# Fitting a minibinder to a bacterial acyl-CoA thioesterase

This site on a bacterial acyl-CoA thioesterase poses a mixed chemical problem. Its strands and loops set greasy side chains beside charged ones, so a binder must cover nonpolar surface without stranding polar groups. All structures and effects on binding described here are computed by a model, not measured in a laboratory.

Target sequence: MASEKQRETRRAEPLETFEVVFPQDLNPMHTMFGGAVVALMDKAAGIVVSRWARRPAVTASIDAIQFLTPLRQGQMVQISAHVVYVGKSSCMARVQVWGNDISSGDRHFCCEGYFTMVTMDANFRPVGLPLIPVESDEEKTQWEYARQIKQAMLERRDRARRMEEE

Starting binder, 70 residues: SYYPDREIESEEKDGEPRLRIRIKNSKSALLQKKKIKYESNGYIYTYNLNVYRDKDGDLIVLFSLRVRKA

Predicted structure:
């Protein structure tokens, strides 16, 4: 079988998706709740990973989100997601969010985040992942940054496991 | 518009302003066609979103929002 051979390398194409701001996702100041923004980002992460891996994907962690500019009622939300790092049993998608003003067409950066995803078979058991090519300087930089985020997440998880055993 | 890989226009359809965005080199996107209408606080909100590819393969995003009293 193929399990003992070199893992397949498969390019993961970035995903662009677009959303409207729904009234139920607005705070009293008419901007989107951060949690609602994260839900849109999580959906995009799931789609980009599942398309590339050809398997359903679930979120294991969400890291490094900083909200720089709010999303306002009446704006179009633009979301970009792409796979930037692949480990043995998980991968990481970088998700970026912009708001687009209808009247001017100007785009402003809202936030980005890193989503650790695990792919599943039809019985919701984890399955292995292909590799991605990492060739440009930008890709290498993103890979290393994602690796550092994953390492910090693993250390937090290991601390939590020790606390449970105590 | 200032972004190198996108071209942005405000345009008008049926008397309503509409944002048209052309994104070059977008290879994977959800193609979308949504019309969403709801009422909130005495106003009716109508969103139109259409995301498709033109003949040259460029991603085209059309977006409008109309707000009127209920």
């Amino acid at each position: 079988m193929a399990s003992e051979k070199q893992r397949e390398t498969r390019r993961a194409e970035p995903l662009e998706t677009f959303e409207v701001v729904f009234p139920q996702d607005l705070n009293p100041m008419h901007t989107m709740f951060g949690g609602a923004v994260v839900a849109l980002m999580d959906k995009a992460a799931g789609i980009v990973v599942s398309r590339w891996a050809r398997r359903p994907a679930v979120t294991a962690s969400i890291d490094a989100i900083q909200f720089l500019t709010p999303l306002r009622q009446g704006q179009m939300v633009q979301i970009s997601a792409h796979v930037v790092y692949v480990g043995k049993s998980s991968c990481m998608a970088r998700v970026q969010v912009w708001g687009n003003d209808i009247s001017s067409g100007d785009r402003h950066f809202c936030c980005e985040g890193y989503f650790t995803m695990v792919t599943m078979d039809a019985n919701f058991r984890p399955v292995g992942l292909p590799l991605i090519p990492v060739e440009s300087d930008e890709e290498k930089t993103q890979w290393e940054y994602a690796r550092q985020i994953k390492q910090a997440m693993l250390e937090r998880r290991d601390r939590a496991r020790r606390m449970e055993e105590e | 518009s200032y972004y190198p890989d996108r071209e942005i226009e405000s345009e008008e359809k049926d008397g309503e302003p509409r944002l048209r965005i052309r994104i070059k080199n977008s290879k994977s996107a959800l193609l979308q066609k949504k019309k969403i209408k709801y009422e909130s606080n005495g106003y009716i909100y109508t969103y139109n979103l259409n995301v498709y590819r033109d003949k040259d393969g460029d991603l085209i995003v059309l977006f409008s929002l109309r707000v009127r009293k209920a």

Each candidate makes one or more changes to the binder and replaces the working design only if it proves superior.

## 1. Position 19

Problem: Binder Leu19 grazes target Asn100, Asp101, Ile102 and Gly105. What does changing leucine 19 to alanine do?

Solution: The candidate is level by the score and is not kept. Alanine rests against target Ile102, so leucine's extra bulk seems to add little.

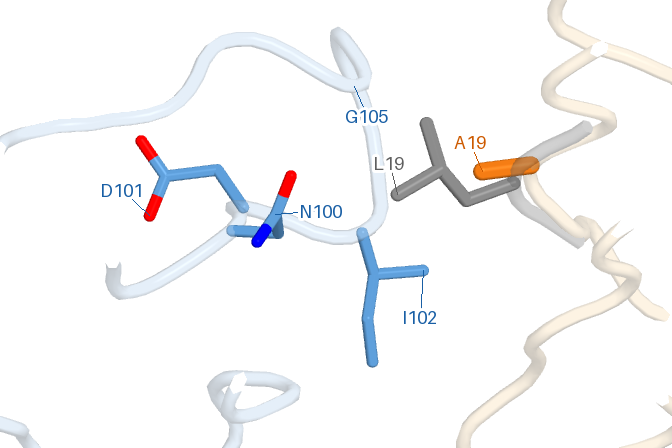
Leucine 19 to alanine beside target Asn100, Asp101, Ile102 and Gly105, with the old side chain gray, the new one orange and target residues blue. Each close-up shows one of several predicted models, with close polar atoms joined by dashes; a bond that most other predictions lack is treated as absent in the text.

## 2. Position 17

Problem: Binder Pro17, in the second strand, has no lasting target contact. How does proline 17 to lysine fare?

Solution: Superior by the score, this becomes the working design. Lysine lies against target Ile102, and binder Ser28 gains a hydrogen bond to the backbone of target Pro14. The longer reach may help, as may removing a proline from a strand.

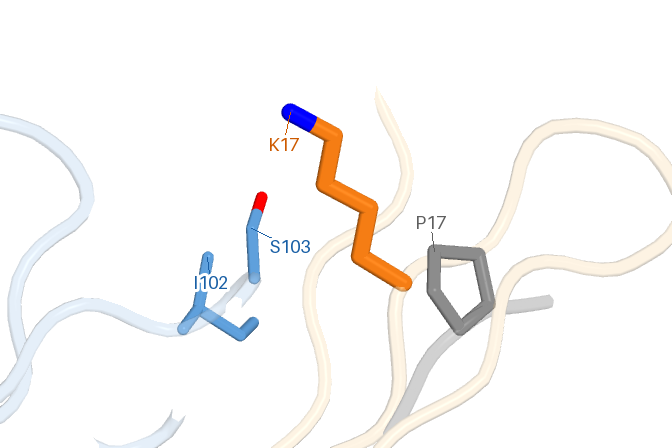
Proline 17 to lysine near target Ile102 and Ser103.

## 3. Positions 19, 23 and 38

Problem: Binder Leu19 contacts target Ile102 and Gly105, binder Ile23 grazes target Phe18, and binder Tyr38 covers target Pro23 and hydrogen-bonds to Gln73. What follows from leucine 19 to tyrosine, isoleucine 23 to leucine and tyrosine 38 to tryptophan?

Solution: The candidate is inferior by the score. The new tyrosine also reaches target Met76 and Asp101, but tryptophan loses the bond to Gln73. That loss may outweigh the added packing, though no change is isolated.

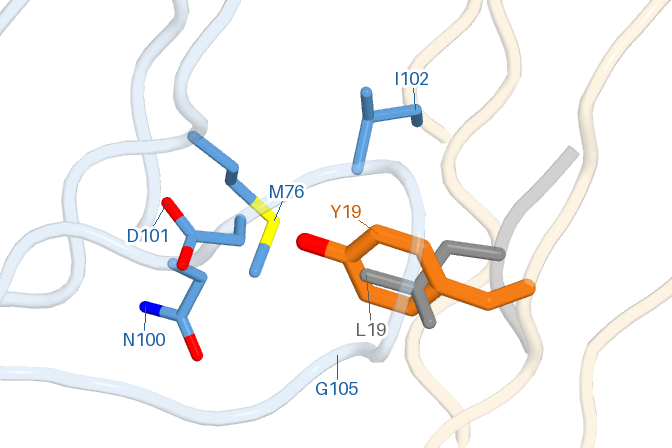
Leucine 19 to tyrosine among target Met76, Asn100, Asp101, Ile102 and Gly105.

## 4. Position 9

Problem: Binder Glu9, in the first strand, makes no regular contact with the target. What about glutamate 9 to serine?

Solution: By the score, the two are comparable. Serine finds no partner either, so this position appears to lie outside the interface.

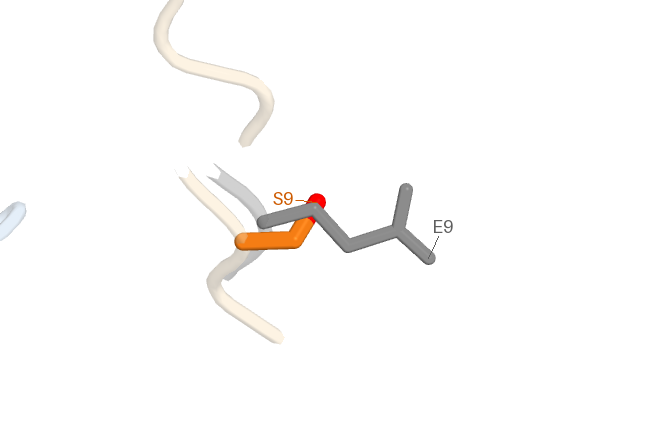
Glutamate 9 to serine, with no target residue close enough to draw.

## 5. Positions 36, 45 and 51

Problem: Binder Ile36 covers target Val20 and Phe22, binder Tyr45 meets target Gln73, and binder Val51 meets target Phe18. What comes of isoleucine 36 to asparagine, tyrosine 45 to phenylalanine and valine 51 to alanine?

Solution: The result is far inferior by the score. Phenylalanine keeps its contact, but asparagine loses both partners and alanine hardly reaches Phe18. Uncovering these greasy target residues is the likely cost.

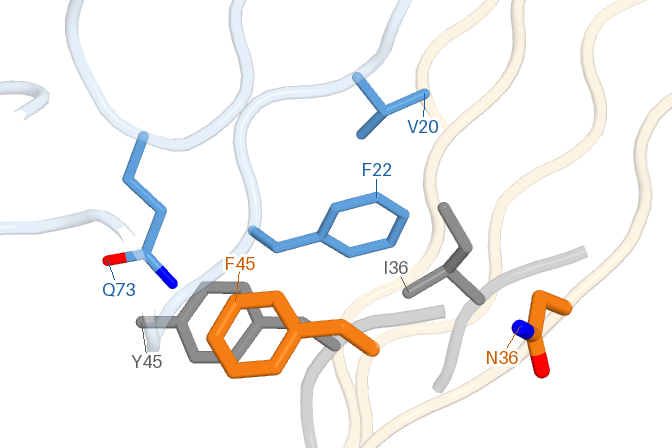
Isoleucine 36 to asparagine and tyrosine 45 to phenylalanine, with target Val20, Phe22 and Gln73.

## 6. Positions 17, 27 and 40

Problem: Binder Lys17 lies on target Ile102, while binder Lys27 and Ser40 brush target Glu13 and Gln73, respectively. How do lysine 17 to leucine, lysine 27 to serine and serine 40 to lysine compare?

Solution: Together they are inferior by the score. Leucine still meets Ile102, serine skims target Glu13 and Pro14, and the new lysine has no stable partner. These small shifts do not explain the drop.

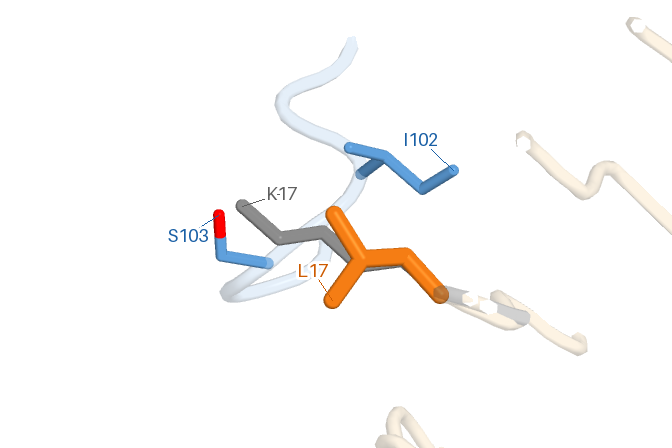
Lysine 17 to leucine near target Ile102 and Ser103.

## 7. Positions 3, 32 and 34

Problem: Binder Tyr3 lacks a lasting contact, binder Gln32 hydrogen-bonds to the backbone of target Phe18, and binder Lys34 forms a salt bridge with target Glu19. What happens with tyrosine 3 to methionine, glutamine 32 to threonine and lysine 34 to isoleucine?

Solution: The candidate ties by the score, so the working design stands. Both polar links disappear, while binder Leu49 gains contact with target Met76. The links may be worth little because water competes for them.

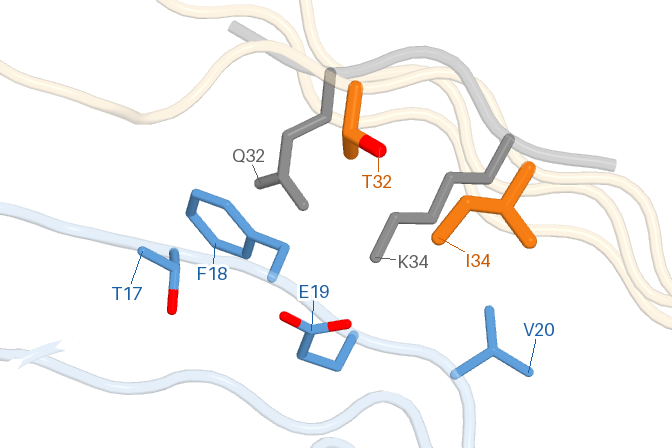
Glutamine 32 to threonine and lysine 34 to isoleucine along target Thr17, Phe18, Glu19 and Val20.

## 8. Positions 6, 19 and 61

Problem: Binder Arg6 hydrogen-bonds to target Asn100 and sits against the like-charged Arg107. Binder Leu19 contacts target Ile102 and Gly105, and binder Val61 covers target Phe18 and Met76. What do arginine 6 to serine, leucine 19 to methionine and valine 61 to lysine bring?

Solution: By the score, this candidate is greatly inferior. Serine loses contact and methionine keeps only Ile102. Lysine forms a salt bridge with target Glu16 but leaves Met76, and binder Ser28 loses its backbone bond to Glu16. A charge on this greasy patch is a plausible cause.

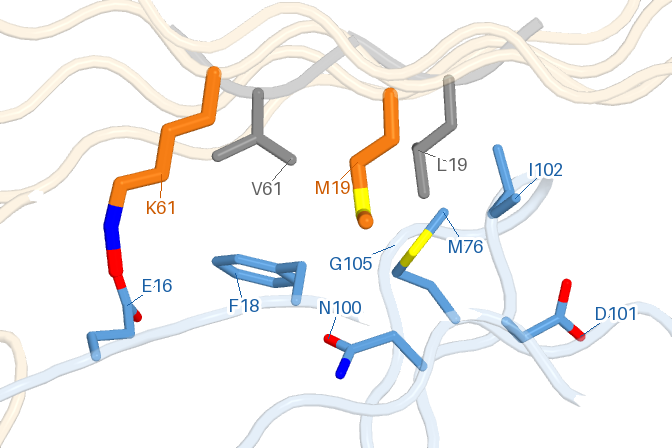
Leucine 19 to methionine and valine 61 to lysine, with target Glu16, Phe18, Met76 and Ile102 among the residues drawn.

## 9. Positions 6, 30 and 34

Problem: Binder Arg6 still adjoins target Asn100 and Arg107, and binder Lys34 pairs with target Glu19. Binder Leu30 lies on target Leu15 and Thr17, backbone-bonded to Glu16. How do arginine 6 to isoleucine, leucine 30 to isoleucine and lysine 34 to arginine fare?

Solution: The trio is superior by the score and is carried forward. Binder Ile30 adds contact with target Ile47, Arg34 keeps the salt bridge, and Ile6 only grazes the target. Relief of charge repulsion and a branched residue suited to a strand may both contribute.

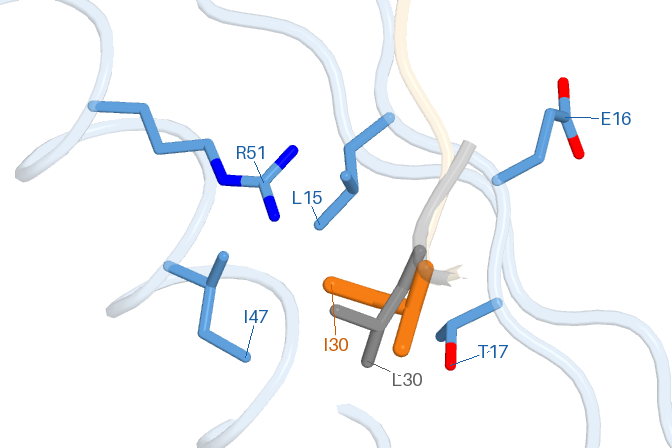
Leucine 30 to isoleucine with target Leu15, Glu16, Thr17, Ile47 and Arg51.

## 10. Position 2

Problem: Binder Tyr2, in a terminal loop, rests on target Pro14, His82 and Glu138. What does tyrosine 2 to leucine do?

Solution: The outcome is about even by the score. Leucine holds none of those contacts, suggesting they are incidental.

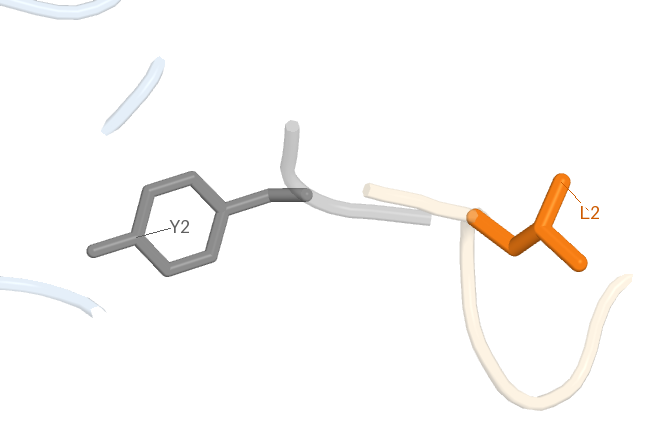
Tyrosine 2 to leucine, with the old binder laid onto the new pose and no target residue close enough to draw.

## 11. Position 28

Problem: Binder Ser28 touches target Leu15, pairs its backbone with Glu16 and hydrogen-bonds to Arg51. What follows from serine 28 to aspartate?

Solution: The candidate is superior by the score and becomes the working design. Aspartate forms a salt bridge with target Arg51 and adds a backbone bond to Pro14. The matched charges probably anchor this end of the strand.

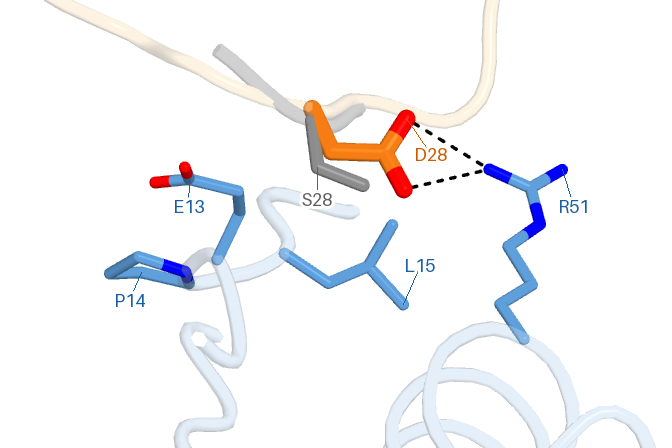
Serine 28 to aspartate beside target Glu13, Pro14, Leu15 and Arg51.

## 12. Position 40

Problem: Binder Ser40, in the fourth strand, currently has no regular partner. How does serine 40 to tyrosine compare?

Solution: It is on a par by the score and is not kept. The ring reaches target Pro23, but binder Tyr38 and Lys17 lose hydrogen bonds to target Gln73 and Ser103, respectively. Gains and losses may cancel.

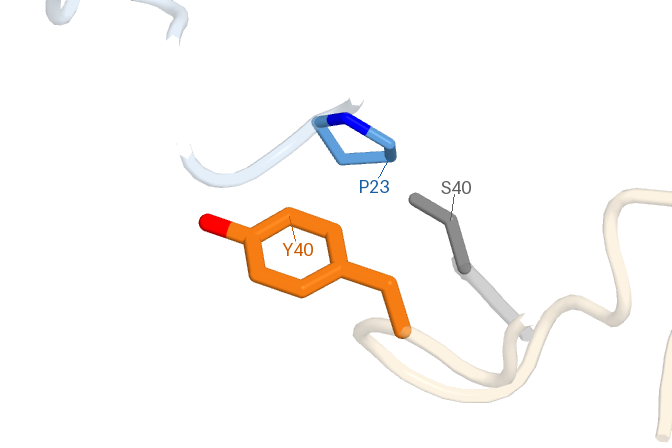
Serine 40 to tyrosine beside target Pro23.

## 13. Positions 6, 19 and 47

Problem: Binder Ile6 grazes target Gln78 and Arg107, binder Leu19 meets target Asn100 and Ile102, and binder Tyr47 covers target Val20 and Gly74. What comes of isoleucine 6 to glutamate, leucine 19 to lysine and tyrosine 47 to threonine?

Solution: By the score the set is superior, and all three are kept. Lysine retains Ile102 while hydrogen-bonding to target Asn100 and the backbone of Asp101 and Ser104. Threonine keeps Val20, and glutamate merely brushes Gln78. An amine suits the loop's backbone oxygens and may explain the gain, though it is not tested alone.

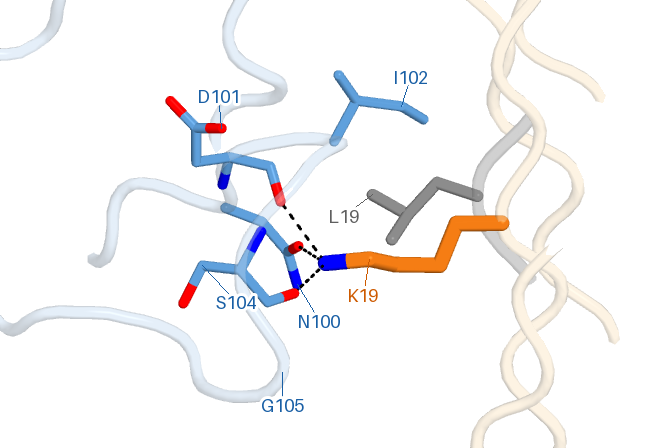
Leucine 19 to lysine with target Asn100, Asp101, Ile102, Ser104 and Gly105.

## 14. Positions 29, 38 and 59

Problem: Binder Ala29 touches target Glu16 and bonds through its backbone to Arg51. Binder Tyr38 engages target Pro23 and Gln73, and binder Leu59 meets target Phe18. What about alanine 29 to asparagine, tyrosine 38 to glutamate and leucine 59 to proline?

Solution: This candidate is far inferior by the score. The model cannot place the binder reliably, so its contacts are unknown. Proline may disrupt the sixth strand, and glutamate is a poor substitute for a packing ring.

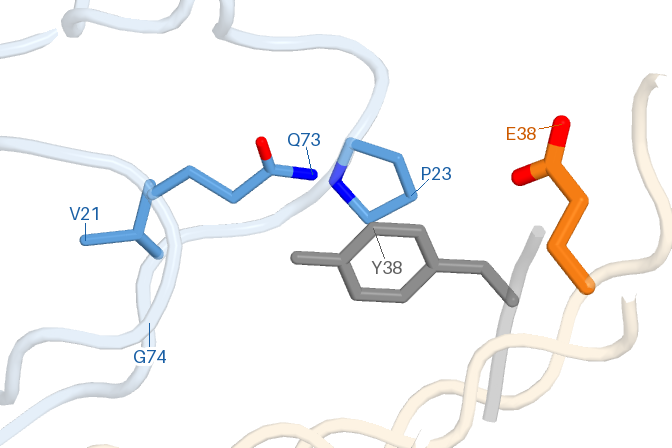
Tyrosine 38 to glutamate, laid onto the earlier design's pose, near target Val21, Pro23, Gln73 and Gly74.

## 15. Position 45

Problem: Binder Tyr45 leans on target Gln73. What does tyrosine 45 to phenylalanine do alone?

Solution: The two are roughly equal by the score. The ring keeps its contact, so the hydroxyl seems dispensable. This points to the other two changes as the trouble in candidate 5.

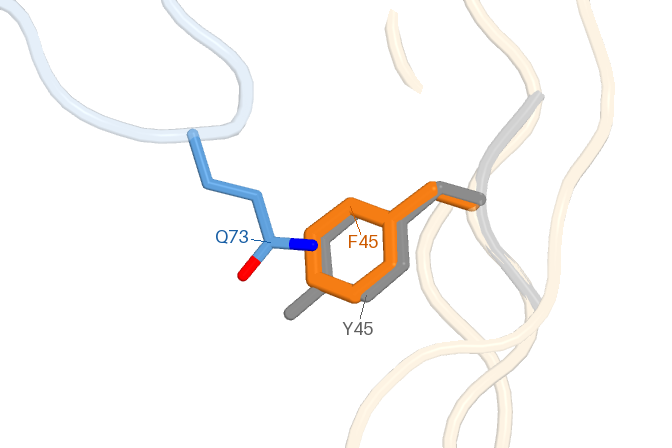
Tyrosine 45 to phenylalanine beside target Gln73.

## 16. Positions 6, 8 and 59

Problem: Binder Glu6 and Ile8 skim target Gln78 and Gly105, respectively, and binder Leu59 lies on target Phe18. How do glutamate 6 to glutamine, isoleucine 8 to proline and leucine 59 to threonine fare?

Solution: The combination is inferior by the score. Threonine scarcely reaches Phe18, and binder Ala29 loses target Glu16 and Arg51. Thinner cover on Phe18, or proline in the first strand, could be responsible.

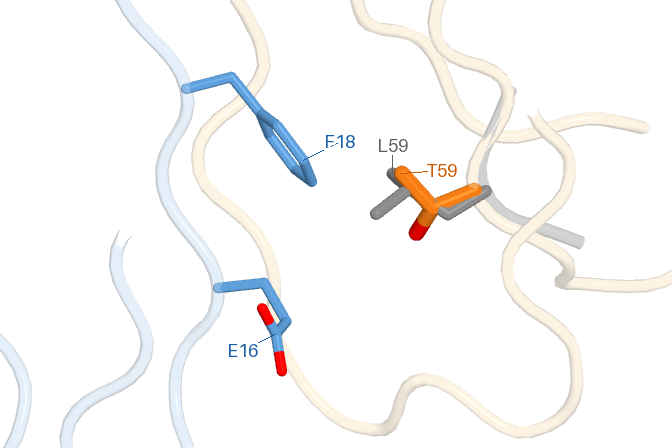
Leucine 59 to threonine near target Glu16 and Phe18.

## 17. Position 2

Problem: Binder Tyr2 now has no persistent contact. What happens with tyrosine 2 to aspartate?

Solution: By the score, nothing much changes. Aspartate is also unpartnered, consistent with a loose chain end.

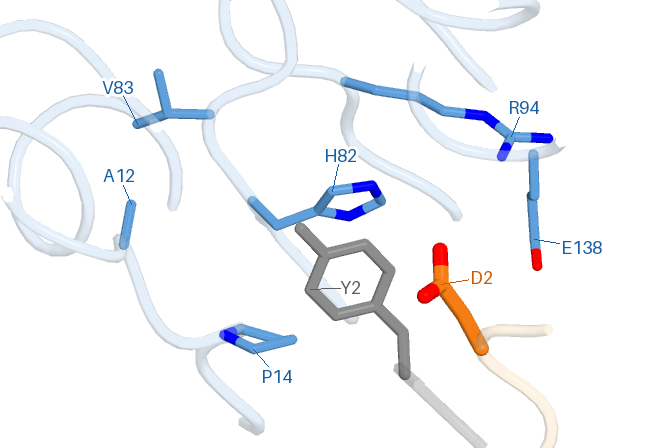
Tyrosine 2 to aspartate, with target Pro14, His82, Arg94 and Glu138 among the residues drawn.

## 18. Positions 2, 21 and 65

Problem: Binder Tyr2 is unpartnered, binder Ile21 grazes target Met76 and Asn100, and binder Leu65 meets target Gly74 and Ile102. What follows from tyrosine 2 to tryptophan, isoleucine 21 to alanine and leucine 65 to phenylalanine?

Solution: The candidate comes out inferior by the score. Tryptophan only brushes the target, alanine loses contact, and phenylalanine trades target Ile102 for Gln73. Binder Lys19 loses both bonds to the target backbone, suggesting a looser hold on that loop.

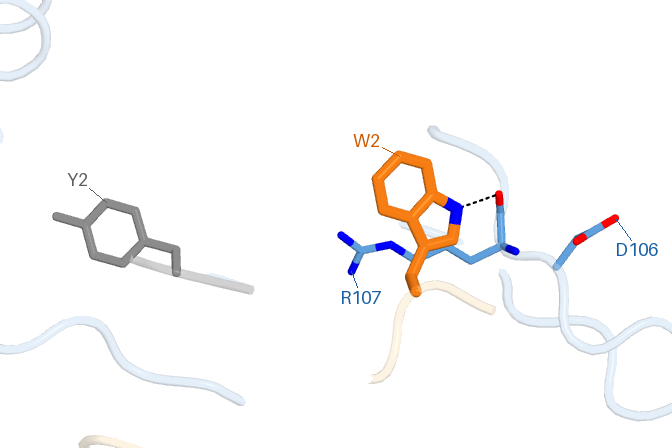
Tyrosine 2 to tryptophan near target Asp106 and Arg107, with the old binder laid onto the new pose.

## 19. Positions 21, 23 and 29

Problem: Binder Ile21 skims target Met76 and Asn100, binder Ile23 skims target Phe18, and binder Ala29 engages target Glu16 and Arg51. What do isoleucine 21 to valine, isoleucine 23 to leucine and alanine 29 to phenylalanine bring?

Solution: They are inferior by the score. Leucine settles on Phe18, but valine loses contact, phenylalanine leaves Glu16, and binder Ile30 loses its backbone bond to Glu16. The bulky ring may disturb the strand pairing.

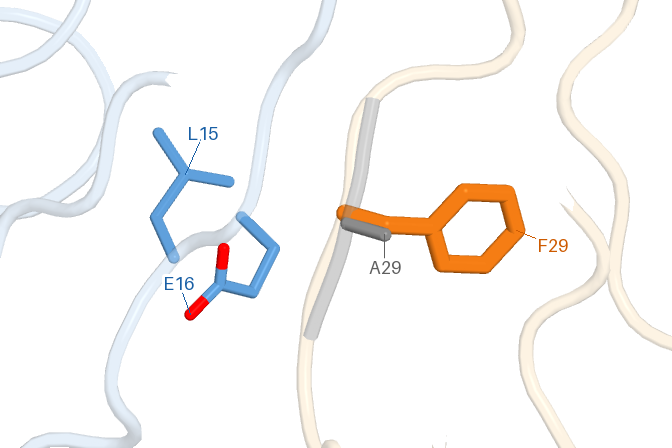
Alanine 29 to phenylalanine beside target Leu15 and Glu16.

## The resulting design

Candidate 13 is the best overall and is far superior to the start by the score, with a confidently predicted interface. It carries Glu6, Lys17, Lys19, Asp28, Ile30, Arg34 and Thr47.

Final sequence: SYYPDEEIESEEKDGEKRKRIRIKNSKDAILQKRKIKYESNGYIYTTNLNVYRDKDGDLIVLFSLRVRKA

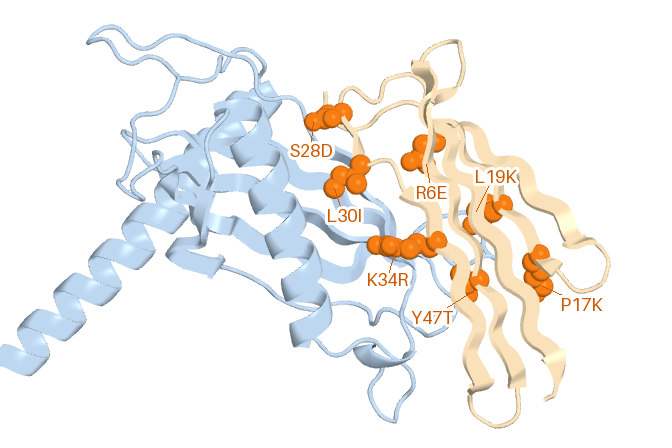
The final complex, with the target pale blue, the binder pale orange and side chains that differ from the start as orange spheres.

## What this target wants

The predictions favor a nonpolar sheet face: binder Ile36, Leu49, Val51, Leu59 and Val61 over the patch formed by target Phe18, Val20, Phe22 and Met76, with binder Phe63 and Leu65 reaching target Ile102.

At one edge, they favor backbone pairing of binder positions 28 and 30 with target Glu16, an aspartate at 28 facing target Arg51, a small residue at 29 and a branched nonpolar one at 30. Elsewhere, binder Lys17 and Lys19 offer both packing and hydrogen bonds to the loop around target Ile102, and binder Tyr38 does likewise for target Pro23 and Gln73. Binder positions 2 and 9 appear tolerant.

The predictions argue against shrinking or charging the nonpolar face, adding prolines to strands and crowding the paired edge, although these warnings rest on changes made in groups.